Scientist: The target is nucleoside 2-deoxyribosyltransferase from Atopobiaceae, and the binder is a nanobody.

Target sequence: MSETKPEDVFRGEQCFISGPVTGVENRNKPAFDAVKKWLLYEGAEVAYNPTEDINPDISWEEAMRTCIRVLAEYPFSVLVCLPGSLESSGSTLEQSIAEALDMKIVYLDQSAVDKLKAEVGV

Starting binder: DVQLVESGGGLVQAGGSLGLSCAASGTLNLKGLVGWYRQAPGKQREMVATSFFGGYTPYADSAKGRFTISRDNAKNTVYLQMNSLKPEDTAVYYCNYLDLDKPGDGGLYWGQGTQVTVSS

Modelled complex:
Amino acid sequence: MSETKPEDVFRGEQCFISGPVTGVENRNKPAFDAVKKWLLYEGAEVAYNPTEDINPDISWEEAMRTCIRVLAEYPFSVLVCLPGSLESSGSTLEQSIAEALDMKIVYLDQSAVDKLKAEVGV
Amino acid sequence: DVQLVESGGGLVQAGGSLGLSCAASGTLNLKGLVGWYRQAPGKQREMVATSFFGGYTPYADSAKGRFTISRDNAKNTVYLQMNSLKPEDTAVYYCNYLDLDKPGDGGLYWGQGTQVTVSS
């Protein structure tokens, strides 16, 4: 439970979790999983974790097509960017699309994600 | 291989204007995405504006109506015109370029940043 925010930023929101996967240990799944649990605890209506949907055996292009399809077809309101998103082509593209879709973009820092991973045991 | 160099930053009074430039050392792909991000003191870097290859230019809420992104493909240069500046616009501004013809992270390029300081 980091800070009690004056506003419920994620309550009732439809969140898409964005971040680096390629080249990260365990496909960065512990970070994605921890942030998903945290968003739901904070009251998000949906917290989409792309690492749950994407088979690790498919190509980068196929994975990217899936993420873009989901991002466009579901009425997401918030893009939640993990640390390392600024060095990820996939996340950078998702950020551009999110801006085009008038979504709010929230950037998480490494210390916040590390704390969340420890709290949920991942 | 592309290198991006920002310029045009500086100190400006609130309500003033600045034009930022981002010069690319290589040819920018017409299908690539260009963008401006900023990092205020103590905050994470965040998107300010992007320009899609079709000319669509979405902006973050904080920039709408005040900032204009543009690109000059002949000069390999991306611009950010900033008007009606506020103290909260104080940040290091970065341009980036994403070449969609390159797989993975090899198509993503960042500039070194240029400081914008808006005094009250």
């Amino acid at each position: 439970m980091s800070e009690t925010k004056p506003e419920d930023v994620f309550r009732g929101e439809q969140c898409f979790i964005s971040g680096p996967v390629t080249g990260v240990e365990n496909r960065n799944k512990p970070a994605f999983d921890a942030v998903k649990k945290w968003l739901l605890y904070e009251g998000a209506e949906v917290a989409y974790n792309p690492t749950e949907d994407i088979n690790p055996d498919i190509s980068w292009e196929e994975a990217m097509r899936t993420c873009i399809r989901v991002l466009a077809e579901y009425p997401f309101s918030v893009l939640v960017c993990l640390p390392g998103s600024l060095e990820s082509s996939g996340s950078t593209l998702e950020q551009s699309i999110a801006e085009a879709l008038d979504m709010k973009i929230v950037y998480l820092d490494q210390s916040a994600v590390d704390k969340l991973k420890a709290e949920v045991g991942v | 291989d592309v290198q991006l160099v920002e310029s045009g930053g500086g100190l400006v009074q609130a309500g003033g204007s600045l034009g930022l430039s981002c010069a690319a050392s290589g040819t920018l792909n017409l299908k690539g995405l260009v963008g401006w991000y900023r990092q205020a003191p103590g905050k994470q870097r965040e998107m300010v504006a992007t320009s899609f290859f079709g000319g669509y230019t979405p902006y973050a809420d904080s920039a709408k109506g005040r900032f204009t992104i543009s690109r000059d493909n002949a000069k390999n240069t991306v611009y950010l015109q900033m008007n009606s500046l506020k103290p909260e616009d104080t940040a290091v501004y970065y341009c980036n370029y994403l070449d969609l013809d390159k797989p993975g992270d090899g198509g993503l390029y960042w500039g070194q940043g240029t400081q914008v300081t808006v005094s009250s």

Where does it sit?

Colleague: On a largely helical patch from target L86 to A100, and on nearby D102, Y107 and D109. Its framework, CDR2 and CDR3 all take part. Numbering is sequential along each chain, with no antibody scheme. All structures and binding effects here are computed, not measured.

Scientist: Each variant is compared with its parent, the best design so far. Does L to R at position 33 in CDR1 strengthen binding?

Colleague: No, predicted binding gets much weaker. The leucine only grazes target L93 and S96, yet arginine leaves no reliable pose. A long, charged side chain probably fits poorly beside L93.

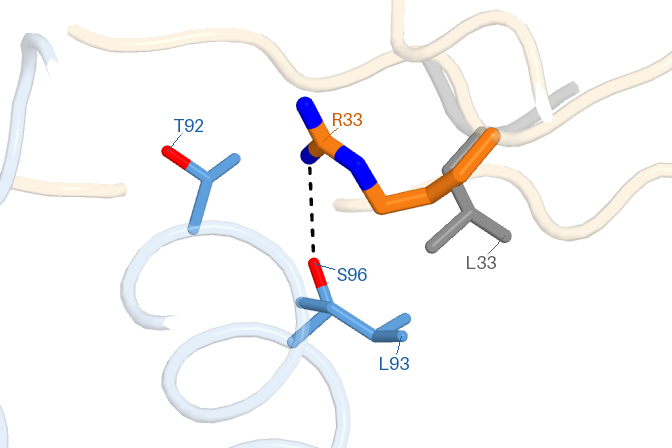
L to R at position 33 near target T92, L93 and S96, with the old side chain gray, the new one orange and the target blue. Dashes in these pictures mark polar contacts in a single prediction; the text counts only contacts that most of the models share.

Scientist: Is binding lost with D to G at position 105 in CDR3?

Colleague: No, the model has it improving, so this becomes the parent. The aspartate hydrogen-bonded to the backbone of target S89; glycine bonds to that residue through its own backbone. Binder G104 switches its backbone bond from target S89 to E61. Binder Y56 loses its bond to target A100, and binder L100 leaves target L93, but glycine's flexibility may let the loop settle better.

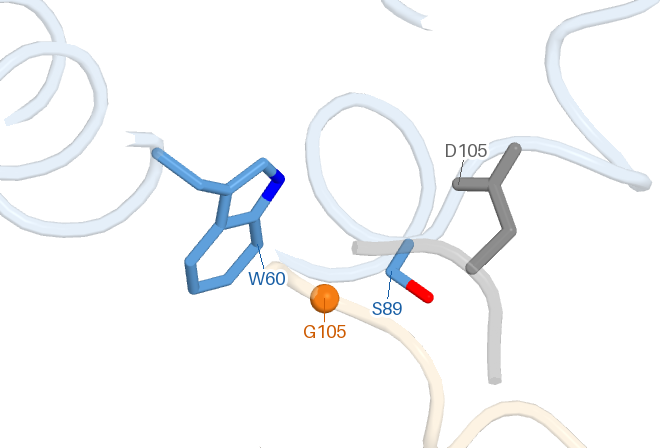
D to G at position 105, with target W60 and S89.

Scientist: Does F to I at position 52 in CDR2 do anything at all?

Colleague: Yes, it weakens predicted binding. Phenylalanine lies against target S96 and A100, while isoleucine keeps only S96. The ring's reach seems to matter.

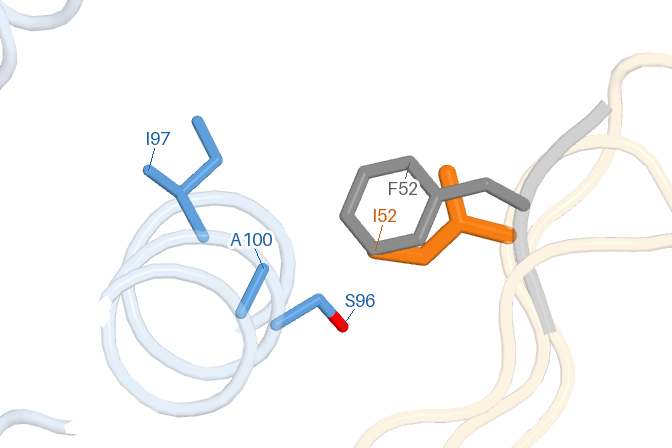
F to I at position 52, with target S96, I97 and A100.

Scientist: Do T to N at position 50 in CDR2 and L to Y at position 108 in CDR3 strengthen binding together?

Colleague: No, computed binding falls sharply, with no dependable pose. The threonine hydrogen-bonded to target S96, and the leucine rested on target E87, S88 and T92. Either larger residue could be responsible.

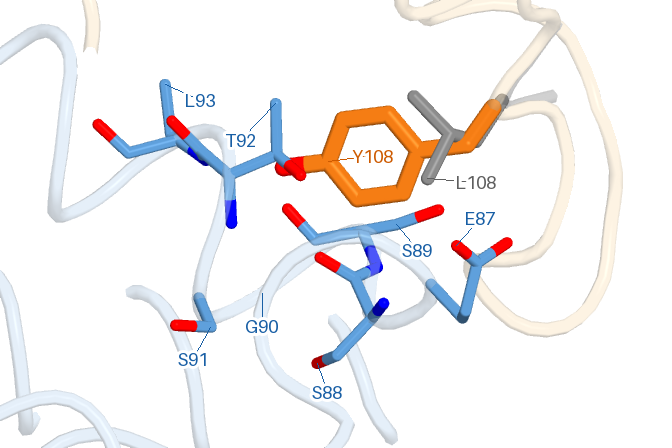
L to Y at position 108, overlaid on the parent's pose beside target E87, S88 and T92.

Scientist: Is binding lost with Y to T at position 56 plus Y to D at position 59, both in CDR2?

Colleague: No, it's predicted to stay about the same, and the parent stays. The tyrosines touched target A100 and, faintly, E99; neither replacement makes steady contact. Binder P58 and A60 also lose contacts there, perhaps offset by binder T50 reaching target E99 and binder L98 reaching target T92.

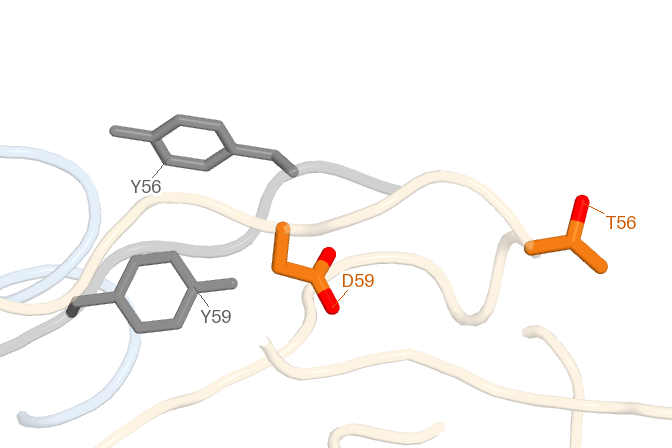
Y to T at position 56 and Y to D at position 59, with no target residue near enough to draw.

Scientist: Does G to V at position 105 affect binding?

Colleague: Yes, it weakens it greatly in the model. Glycine's backbone bonded to target S89, and valine yields no trustworthy pose. Branching next to the backbone may prevent the loop shape needed.

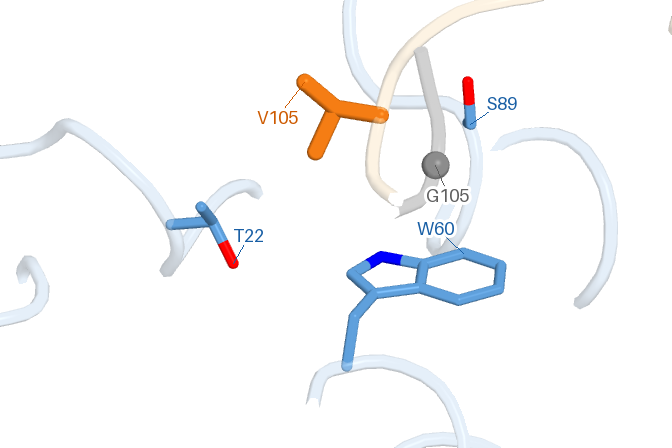
G to V at position 105, with target T22, W60 and S89.

Scientist: Does L to E at position 33, with Y to I at position 56, strengthen binding?

Colleague: No, expected binding is far weaker, and the pose becomes uncertain. The old residues leaned on target L93 and A100, respectively. Charge at 33 is a suspect, given the arginine result, but this pair doesn't isolate it.

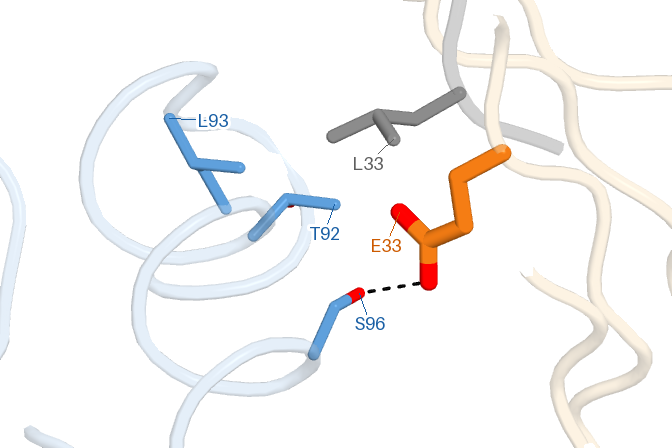
L to E at position 33, with target T92, L93 and S96.

Scientist: Is binding lost with P to H at position 103 in CDR3?

Colleague: Yes, predicted binding declines. Proline only brushed target E61, whereas histidine hydrogen-bonds to it. Losing proline's rigidity may cost more than that bond returns.

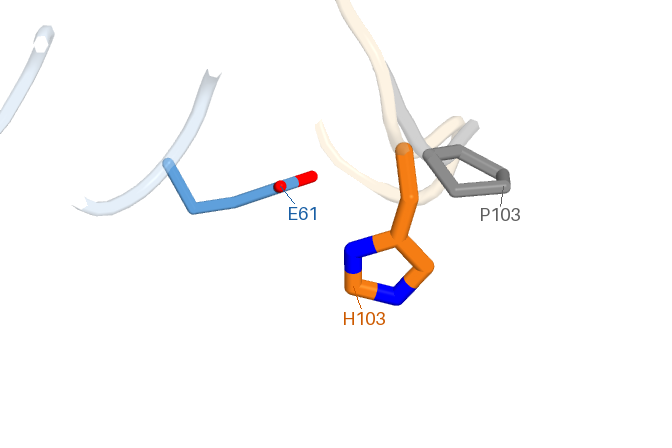
P to H at position 103, with target E61.

Scientist: Does K to R at position 102 in CDR3 change anything?

Colleague: Yes, modelled binding weakens. Both residues hardly reach target E61, and binder Y56 regains its bond to the backbone of target A100. These contacts don't explain the decline.

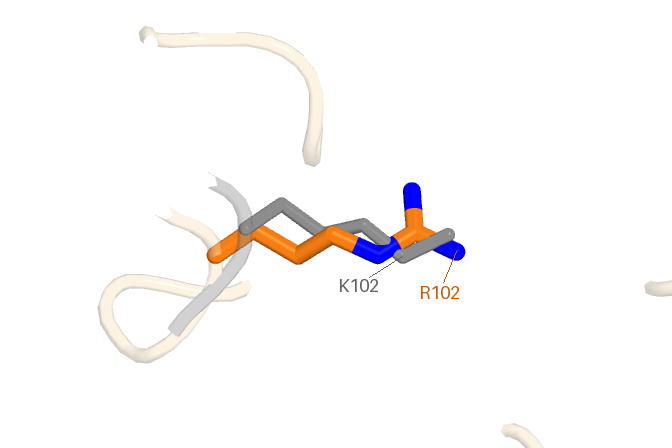
K to R at position 102, with no target residue in drawing range.

Scientist: Does F to I at position 52 strengthen binding when paired with G to T at position 105?

Colleague: No, the prediction is much weaker, with no settled pose. The parent's residues held target S96, A100 and S89. Isoleucine alone cost less, so threonine, branched like valine, probably adds to the damage.

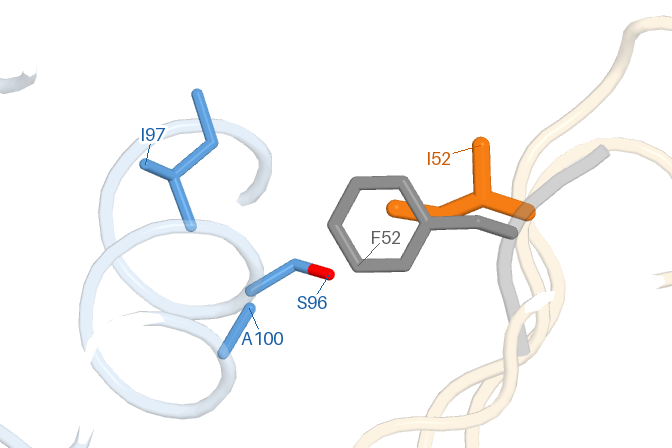
F to I at position 52, with target S96, I97 and A100.

Scientist: Is binding lost with Y to I at position 56 and P to A at position 58 in CDR2?

Colleague: No, there's a predicted gain, and both carry forward. Isoleucine gives up tyrosine's steady contact with target A100, while alanine sits against target E99 and A100 as proline did. The contacts don't explain the gain, and neither replacement can take sole credit.

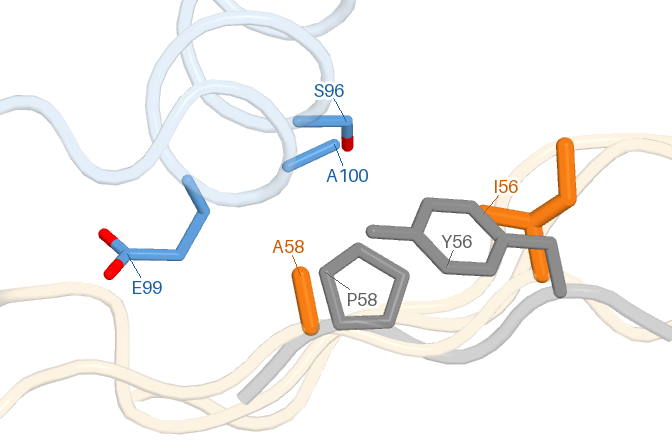
P to A at position 58 and Y to I at position 56, with target S96, E99 and A100.

Scientist: Does G to S at position 107 in CDR3 matter at all?

Colleague: Yes, it lowers computed binding. Glycine's faint touch on target S89 disappears, and binder L108 comes off target T92. Even a small side chain may shift this loop.

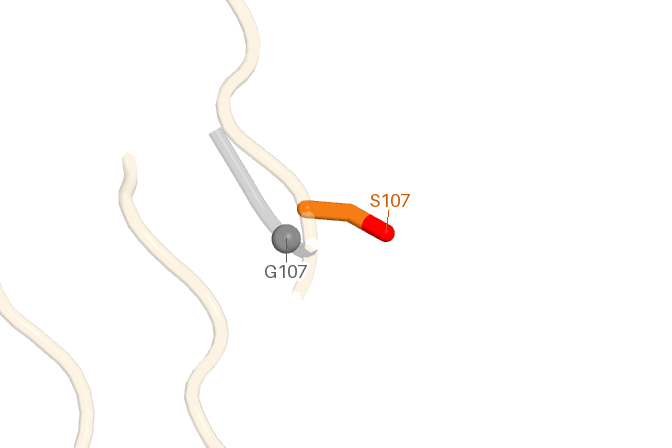
G to S at position 107, with no target residue close enough to show.

Scientist: Does going back, G to D at position 105, strengthen binding now?

Colleague: No, it's predicted to weaken. Aspartate again bonds to the backbone of target S89, and binder L100 regains target L93, but binder G104 returns from target E61 to S89. The arrangement glycine allows appears preferable.

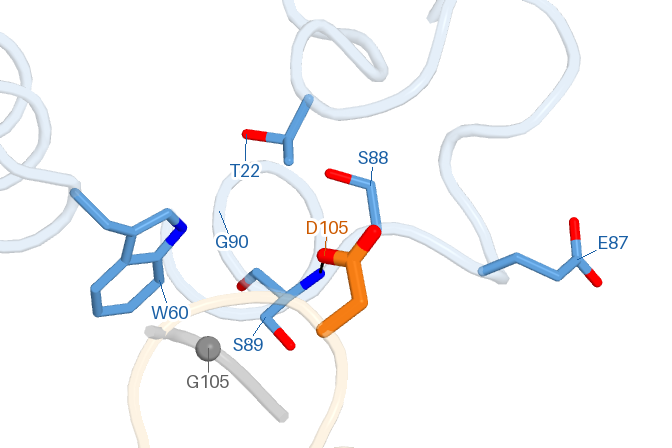
G to D at position 105, with target W60, S88 and S89.

Scientist: Is binding lost with L to D at position 30 in CDR1 and G to R at position 55 in CDR2?

Colleague: No, modelled binding improves, making this the parent. Neither position steadily touches the target before or after, so contacts can't say why, or which replacement helps.

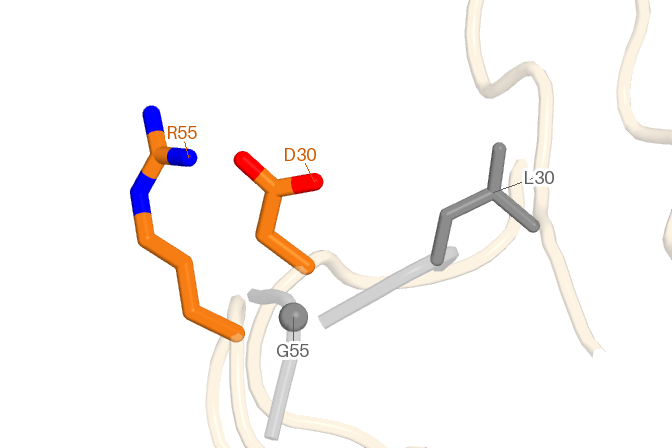
L to D at position 30 and G to R at position 55, with no target residue near enough to appear.

Scientist: Does L to Y at position 108 do anything on its own?

Colleague: Yes, expected binding drops steeply, and no convincing pose remains. Leucine fits against target E87 and T92, where tyrosine is probably too bulky. This could account for the earlier paired loss, leaving asparagine at 50 unresolved.

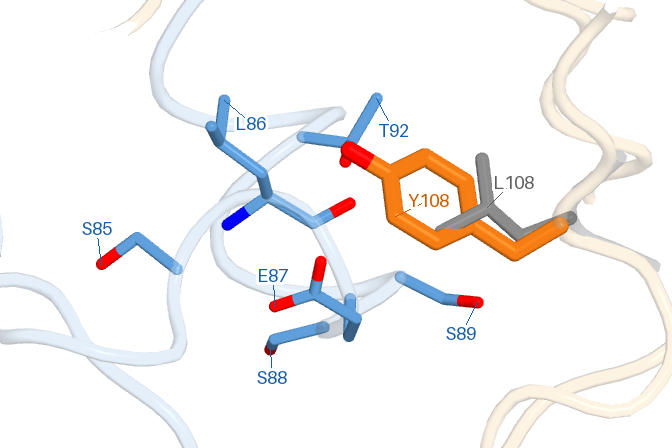
L to Y at position 108, overlaid on the parent's pose near target E87, S88 and T92.

Scientist: Does L to P at position 33 strengthen binding?

Colleague: Yes, in the prediction it does, and proline is kept. Leucine lay against target L93 in this parent; proline only skims target L93 and S96. A compact, uncharged residue that stiffens CDR1 may be worth more than that contact.

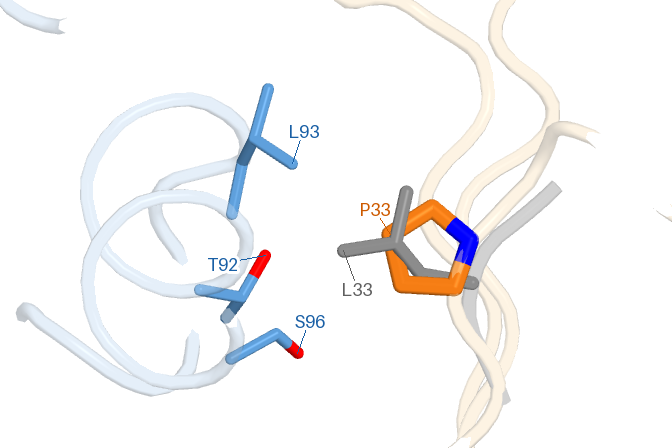
L to P at position 33, with target T92, L93 and S96.

Scientist: Is binding lost with A to N at position 58?

Colleague: Yes, predicted binding declines severely, and the pose is unreliable. Alanine, like proline before it, nestles against target E99 and A100. A polar amide probably doesn't suit that close fit.

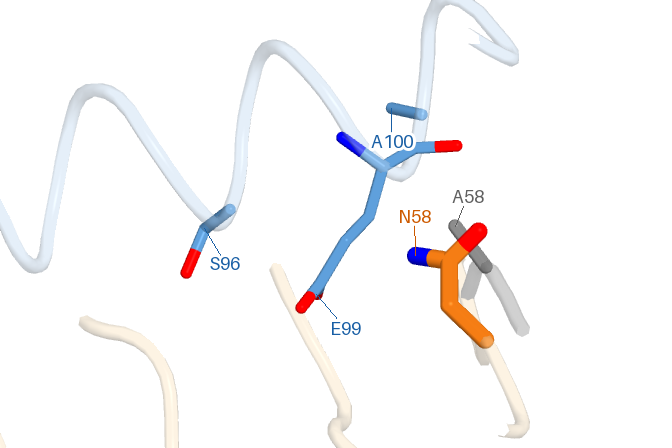
A to N at position 58, with target S96, E99 and A100.

Scientist: Does I to L at position 56 make any difference?

Colleague: Yes, computed binding weakens. Isoleucine's light touch on target A100 goes, though binder P33 settles onto target S96. Such small contact changes don't clearly explain it.

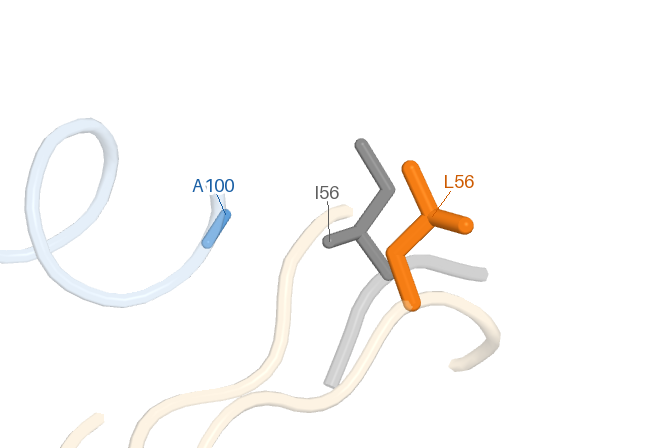
I to L at position 56, with target A100.

Scientist: Which design is best overall?

Colleague: The parent carrying D30, P33, R55, I56, A58 and G105. Its modelled interface is confident, and its predicted binding is far better than at the start.

Final binder: DVQLVESGGGLVQAGGSLGLSCAASGTLNDKGPVGWYRQAPGKQREMVATSFFGRITAYADSAKGRFTISRDNAKNTVYLQMNSLKPEDTAVYYCNYLDLDKPGGGGLYWGQGTQVTVSS

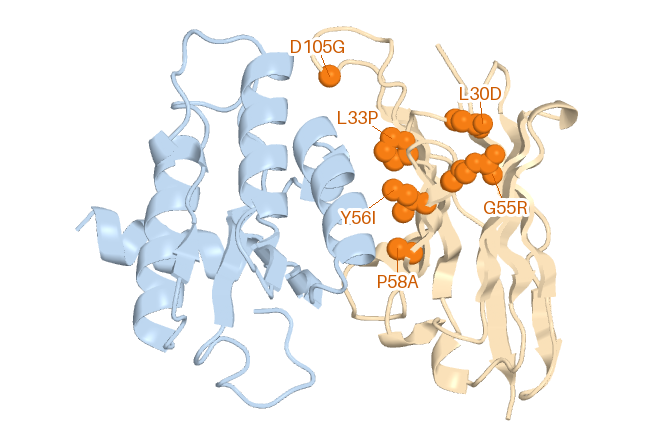
The final complex, with the target pale blue, the binder pale orange and changed side chains as orange spheres.

Scientist: So what does this target want?

Colleague: The predicted interface rests on framework residues that were never varied. Binder Y37, R45 and W110 gather around target L86, and binder Q44, E46 and M47 meet target Y107. Binder K64 forms a salt bridge with target D102, despite the like charge of binder D61 nearby.

Along the target helix, the predictions favor aromatic F52 across target S96, I97 and A100, small nonpolar A58 against target E99 and A100, and compact P33 near target L93. Binder T50 supplies a hydrogen bond to target S96. In CDR3, they favor glycine at 105, allowing backbone bonds to target S89 and E61, along with K102, P103, G107 and a leucine at 108. They disfavor arginine and possibly any charge at 33, asparagine at 58, branching at 105 and tyrosine's bulk at 108.